Scientist: How does a binder grip a surface where greasy side chains lie beside positive charges? That is the problem posed by this site on a HIRAN domain-containing protein from Clostridium.

The target sequence is: MDKNKHFLINLDNGGGIIRHIKNGSLGLPFNDEIYLLTVKVSGIKYYLEELSTKIKHKDKIILIREPENKYDKYAISVLNVKNEKIGYVPRDKNKIFSRIMDGGKVLTGEIRFIETYENGIDEIWIKIIMKDF

The starting minibinder, 80 residues long, is: PTVEETLADFRRQAEALREALAAGEEDADEVRARLLFLGFEVFDFAGENRDSPFHDQLLQASLDIFASAGQPALFRYFYQ

In silico complex, binder last:
Amino acid sequence: MDKNKHFLINLDNGGGIIRHIKNGSLGLPFNDEIYLLTVKVSGIKYYLEELSTKIKHKDKIILIREPENKYDKYAISVLNVKNEKIGYVPRDKNKIFSRIMDGGKVLTGEIRFIETYENGIDEIWIKIIMKDF
Amino acid sequence: PTVEETLADFRRQAEALREALAAGEEDADEVRARLLFLGFEVFDFAGENRDSPFHDQLLQASLDIFASAGQPALFRYFYQ
């Protein structure tokens, strides 16, 4: 049984229909960003007081793979646009994101929620976006 | 859990998300994002289980989930 006939996954087939579907379905160049997930940033308490600027809703963030991290080979650090560390992508979610990044896709994101309790910022949630292209 | 049991669980999760998308009661972009992330989870699991008799079913499940997420052409991911 040909389990790949949906969308004709034979990717080296140069048929015009396959190439057209491929380009149109990916939304090139109209939808170059794909929303993946919103996650809570881990470890923020170790970094917040060192930041040169206050974080706010919709601030852009940078995701950096740390494949040589001796505690977690899937580690992904979260930085502000001044390359100051905010924390990490949570360990229970970072395997999939690290595989995507190691596969050559660019991940970016922005601050989606900032939760405050009692004495200041308690949680920071980031929206993670894949730039397909 | 076995590979077969994990596949069944992935399919149950996907079906629940498809139903949520069809119902229209949740933000469609959020539901599609959850579907898309699930698709990547299934694909990654398939790669970890290349020798399983369920490997082809895992691959097909991931492709079906990508299609449900509105990203049927994510086979560019498969090139890598």

Colleague: It has to cover the hydrophobic patch without stranding those charges. All structures and binding effects here are computed rather than measured, so they may be mistaken.

Scientist: True or false: the Ala73→Ile variant, altered in the binder's fourth helix, binds less tightly than the start.

Colleague: False; predicted binding is roughly equal. Ala73 only grazes target Leu26, and isoleucine finds no lasting partner as the binder shifts. The start remains the running best.

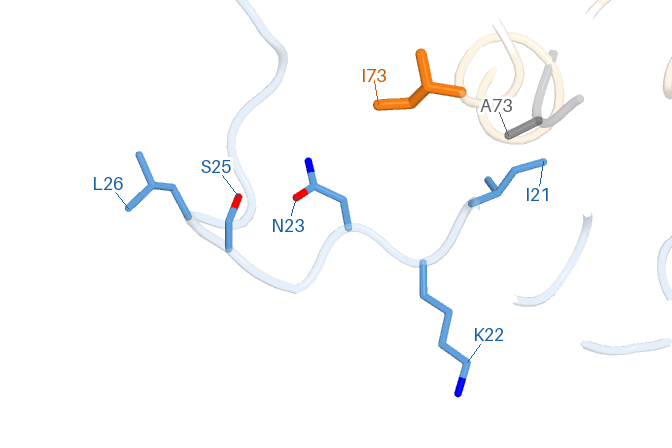
Ala73→Ile near target Asn23 and Leu26, with the old side chain gray, the new one orange and target residues blue. The close-ups each come from a single predicted structure, whose polar contacts are dashed; a bond that most other predictions lack is treated as absent in the text.

Scientist: Tell me if Asp44→Gln, in the second helix, compromises binding.

Colleague: Yes, predicted binding is badly compromised. Asp44 forms salt bridges with target Lys95 and Arg99 and rests against target Ile96. The variant has no reliable placement, plausibly because neutral glutamine cannot balance those charges. Asp44 stays.

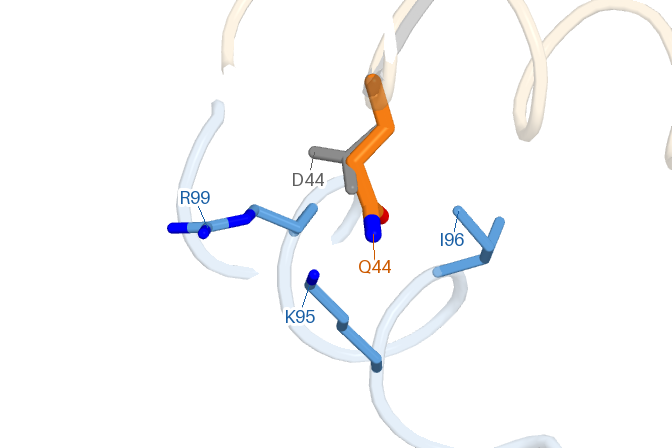
Asp44→Gln, overlaid on the earlier pose, beside target Lys95, Ile96 and Arg99.

Scientist: True or false: with Glu30→Asp, in the same helix, the binder no longer binds as well as the running best.

Colleague: False; it is predicted to bind far better, and becomes the running best. Both acids hydrogen-bond to target Tyr35 and pair with target Arg112, though aspartate gives up packing against the tyrosine. The binder repositions, bringing its Leu74 against target Phe133. Perhaps the shorter acid holds the same partners from a better seat.

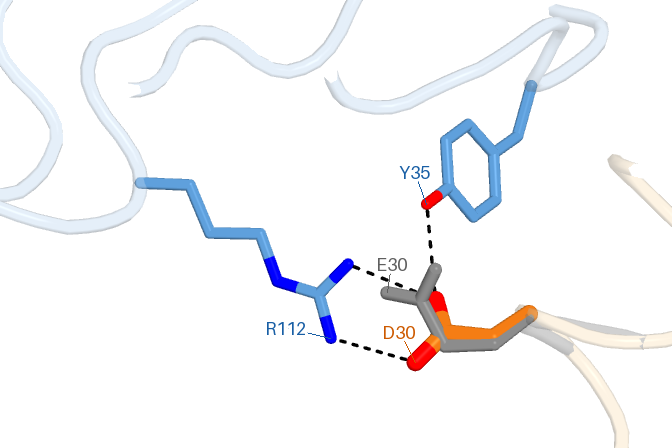
Glu30→Asp with target Tyr35 and Arg112, the old binder overlaid on the new pose.

Scientist: How does binding shift, if at all, with Asp29→Trp next door?

Colleague: It shifts sharply downward in the prediction. Asp29 lies against target Tyr35, whereas the variant has no dependable bound arrangement. The bulky ring may not fit there, so Asp29 is kept.

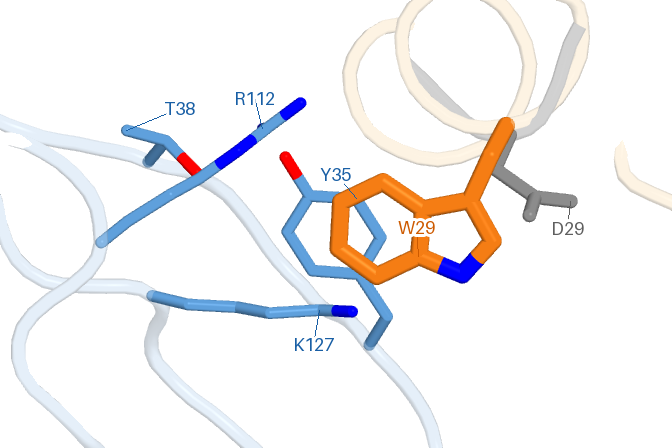
Asp29→Trp, overlaid on the earlier pose, near target Tyr35, Thr38 and Arg112.

Scientist: True or false: Phe37→Val, midway along the second helix, would boost affinity.

Colleague: False; predicted affinity falls steeply. Phe37 nestles among target Leu37, Lys93, Ile96 and Phe97. Valine gives no convincing complex, probably because it is too small to fill that space. Phe37 stays.

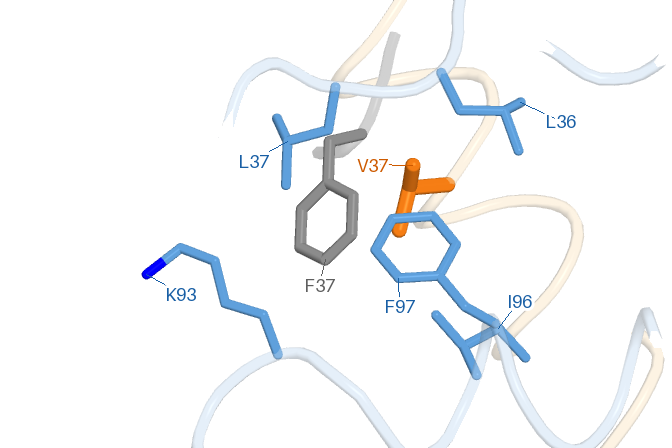
Phe37→Val among target Leu37, Lys93, Ile96 and Phe97.

Scientist: True or false: combining Ala33→Phe in the second helix with Arg76→Val in the fourth gives looser binding than the running best.

Colleague: True, it is predicted to bind much less tightly, and both are dropped. Ala33 sits against target Tyr35, and Arg76 against target Phe7. The variant cannot be placed with confidence. Crowding at position 33 is plausible, but this round cannot separate the mutations.

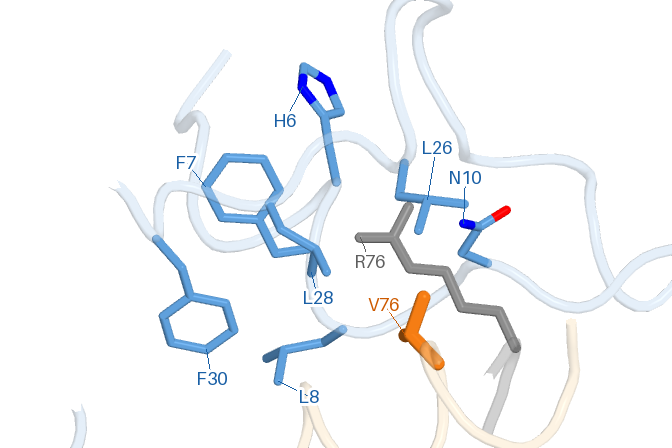
Arg76→Val near target Phe7, Leu26 and Leu28.

Scientist: Tell me if Leu36→Thr, in the binder's second helix, compromises binding.

Colleague: It doesn't; it strengthens predicted binding and joins the running best. The binder's leucine presses against the target's own Leu36, while threonine just brushes target Ile34, Tyr35 and Leu36. The pose adjusts, and binder Phe40 now reaches target Leu36. The smaller side chain may make room for that ring to settle.

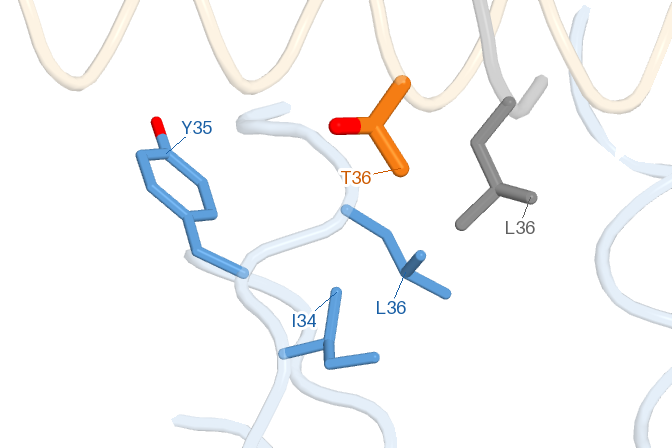
Leu36→Thr facing target Ile34, Tyr35 and Leu36.

Scientist: True or false: with Tyr77→Leu, in the fourth helix, the binder no longer binds as well.

Colleague: False; it is expected to bind about as well. Tyr77 contacts target Leu28, Phe30 and Phe133, while leucine, in a shifted pose, merely skims target Phe7. That aromatic packing seems dispensable, but the running best is unchanged.

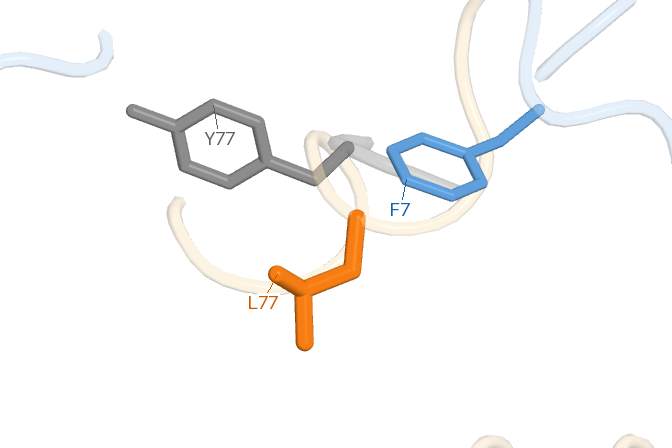
Tyr77→Leu near target Phe7, the old binder overlaid on the new pose.

Scientist: Can you tell me how binding shifts, if at all, with Ala33→Val?

Colleague: Computed binding shifts far downward. Alanine's methyl group meets target Tyr35, and with valine no trustworthy pose emerges. This suggests a gap too tight for branching, consistent with the earlier variant carrying phenylalanine here. Ala33 stays.

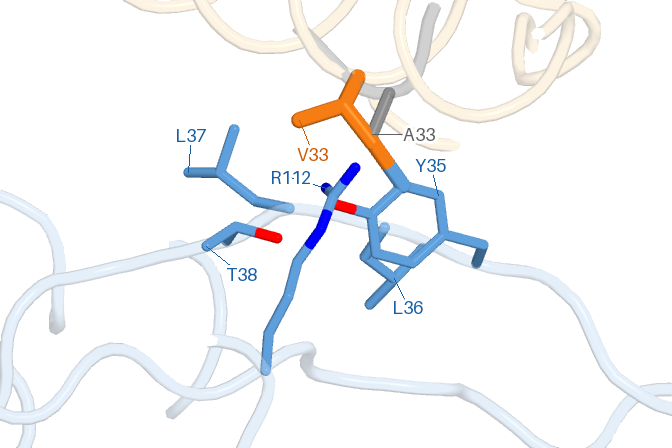
Ala33→Val beside target Tyr35, Leu36 and Leu37.

Scientist: True or false: Tyr77→Trp would boost affinity.

Colleague: False; modelled affinity stays level. As the binder moves, tryptophan keeps target Phe30 and Phe133, loses target Leu28 and adds a backbone hydrogen bond with target His20. The exchange brings no evident gain, so Tyr77 remains.

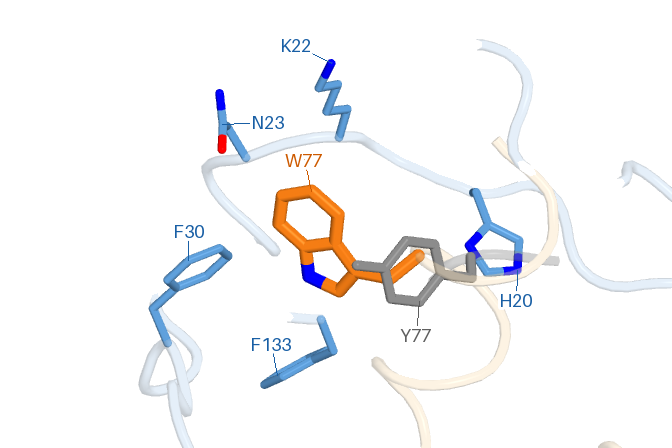
Tyr77→Trp with target His20, Phe30 and Phe133, the old binder overlaid on the new pose.

Scientist: True or false: the Ala46→Glu variant, altered in the second helix, binds less tightly than the running best.

Colleague: False; predicted binding is roughly equal. Neither residue holds a stable contact with the target. The pose changes and binder Leu74 leaves target Phe133, apparently at little cost. The mutation is not carried forward.

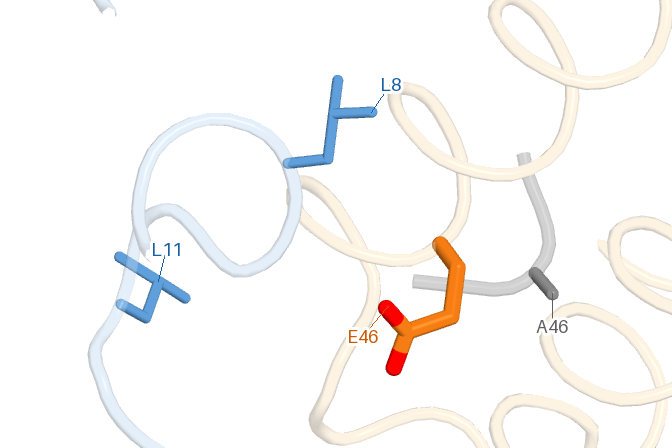
Ala46→Glu with target Leu8 and Leu11.

Scientist: Tell me if Asp30→Ile, together with Tyr79→Trp in the fourth helix, compromises binding.

Colleague: Yes, severely, according to the prediction, so neither is kept. In the altered pose, isoleucine touches target Arg112 but loses the salt bridge and the hydrogen bond to target Tyr35. Tyr79 only grazes target His6, and tryptophan has no steady partner. The lost polar contacts are the likelier cause, though neither mutation is tested alone.

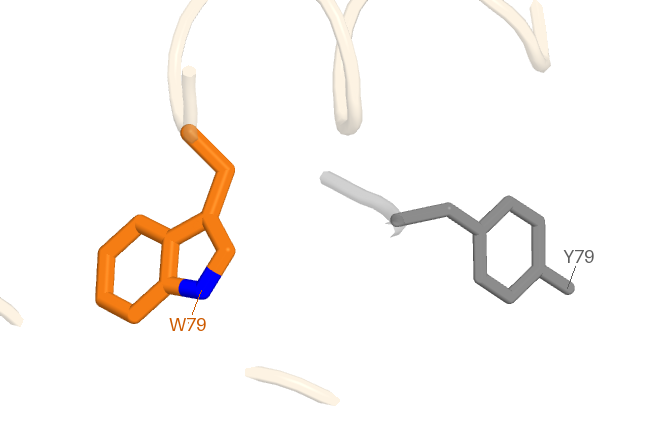
Tyr79→Trp, the old binder overlaid on the new pose, with no target residue close enough to draw.

Scientist: True or false: with Tyr77→Phe, the binder no longer matches the running best.

Colleague: False; it is predicted to bind just as well. Without the hydroxyl, the binder reorients and the ring leaves its former partners, lightly touching target Lys105. Tyr77 is retained, although the position appears tolerant.

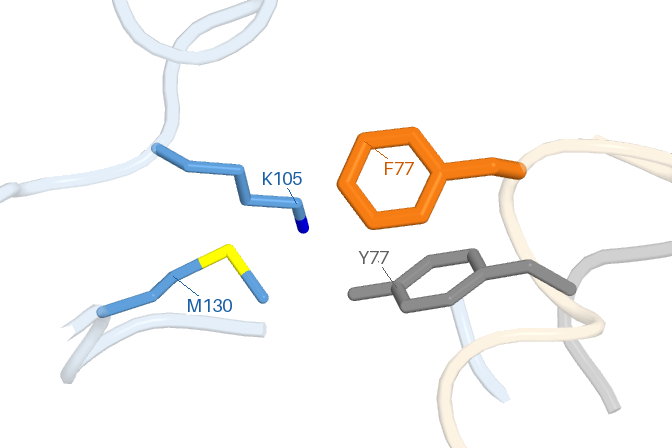
Tyr77→Phe near target Lys105 and Met130, the old binder overlaid on the new pose.

Scientist: How does binding shift, if at all, with Asp29→Glu?

Colleague: It doesn't shift appreciably in the prediction, so Asp29 stays. The pose moves and contact with target Tyr35 becomes fainter. A flexible acid can presumably be accommodated where bulky tryptophan cannot.

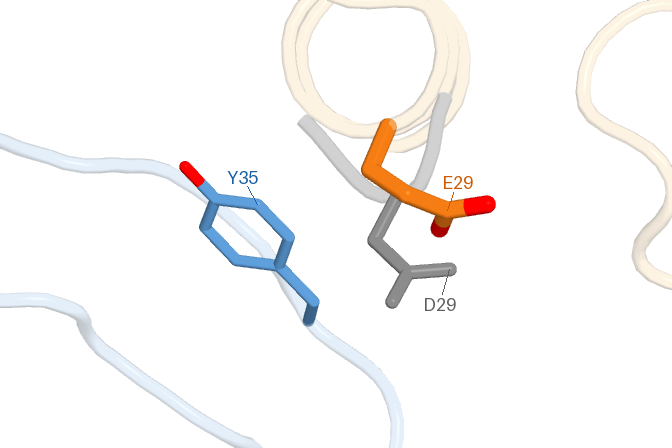
Asp29→Glu beside target Tyr35.

Scientist: True or false: Phe37→Ile would boost affinity.

Colleague: False; predicted affinity goes down, and Phe37 is kept. Isoleucine retains target Ile96 and Phe97 but loses target Leu37 and Lys93. In the shifted pose, it and binder Ala33 reach target Leu36, while binder Asp44 loses its bridge to target Lys95 and binder Leu74 leaves target Phe133. As with valine, a branched side chain seems a poor substitute for the broad ring.

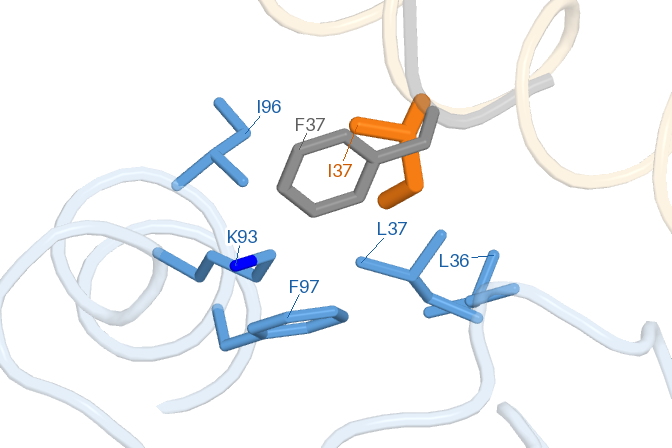
Phe37→Ile among target Leu36, Leu37, Lys93, Ile96 and Phe97.

Scientist: True or false: the Arg76→Trp variant binds less tightly than the running best.

Colleague: False; computed binding is roughly equal. Arg76 now scarcely reaches target Leu28, whereas tryptophan, with the binder repositioned, lies against target Phe7 and Leu11. The contacts don't explain why that added packing earns nothing. Arg76 stays.

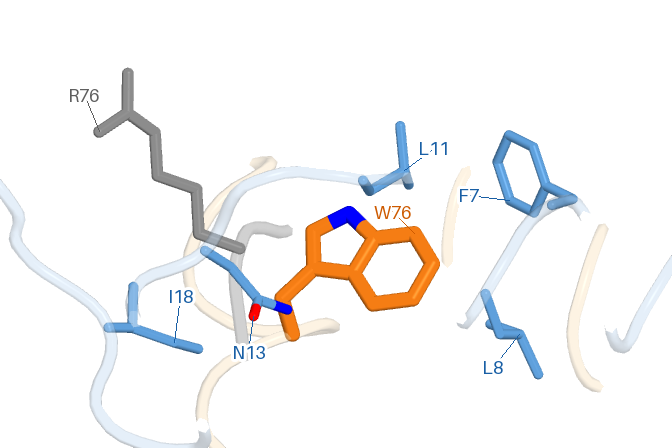
Arg76→Trp near target Phe7 and Leu11, the old binder overlaid on the new pose.

Scientist: Tell me if Phe43→Leu in the second helix, with Leu63→Lys in the third, compromises binding.

Colleague: It doesn't; the pair strengthens predicted binding and is carried forward. Neither position steadily touches the target before or after, so contacts offer no explanation. An effect on the binder's own packing or surface is possible, and neither mutation can take the credit alone.

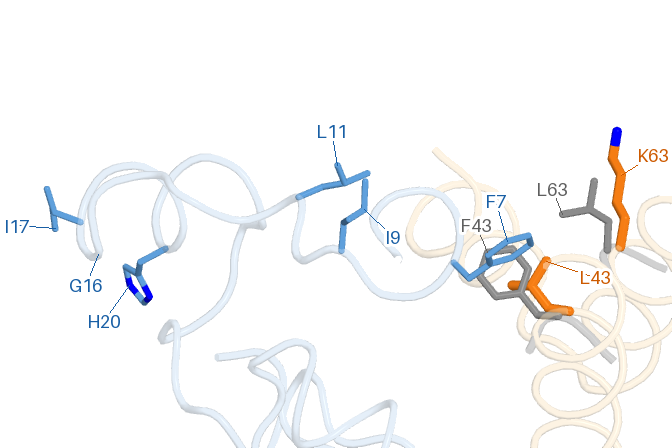
Phe43→Leu and Leu63→Lys with target Phe7, Ile9, Leu11 and Ile17.

Scientist: Which design comes out best overall?

Colleague: The one carrying Glu30→Asp, Leu36→Thr, Phe43→Leu and Leu63→Lys. It is predicted to bind far better than the start, with a confidently modelled interface.

Its sequence is: PTVEETLADFRRQAEALREALAAGEEDADDVRARLTFLGFEVLDFAGENRDSPFHDQLLQASKDIFASAGQPALFRYFYQ

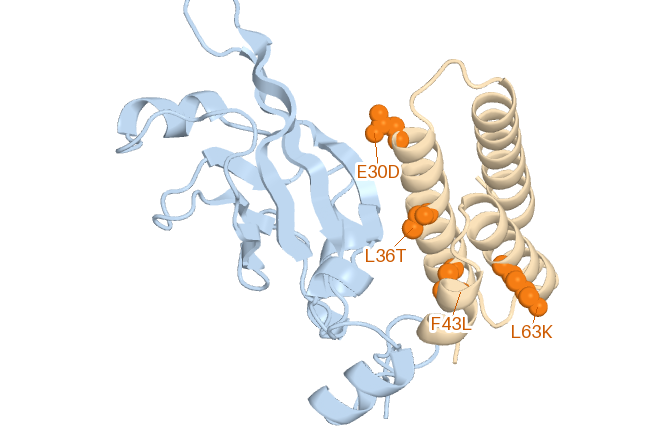
The whole final complex, with the target pale blue, the binder pale orange and side chains that differ from the start as orange spheres.

Scientist: So what does this target want from a binder?

Colleague: The predictions favor a second helix with a hydrophobic middle and acidic flanks. In the middle, an aromatic Phe37 fits among target Leu37, Lys93, Ile96 and Phe97, while Phe40 covers target Leu36, Ile96 and Ile100. On one flank, the short acid Asp30 engages target Tyr35 and Arg112. On the other, Asp44 and Glu48 pair with target Lys95 and Arg99. Facing the target's strand, the binder does best with tiny alanine at 33 and threonine rather than leucine at 36.

The fourth helix adds Leu74 against target Ile34 and Phe78 against target Lys105 and Met130, though single mutations at binder positions 73, 76 and 77 bring no predicted gain. The changes to avoid, on these predictions, are adding bulk at 33, putting a large ring at 29, replacing the ring at 37 with a branched side chain, and removing the charge at 44 or, probably, at 30.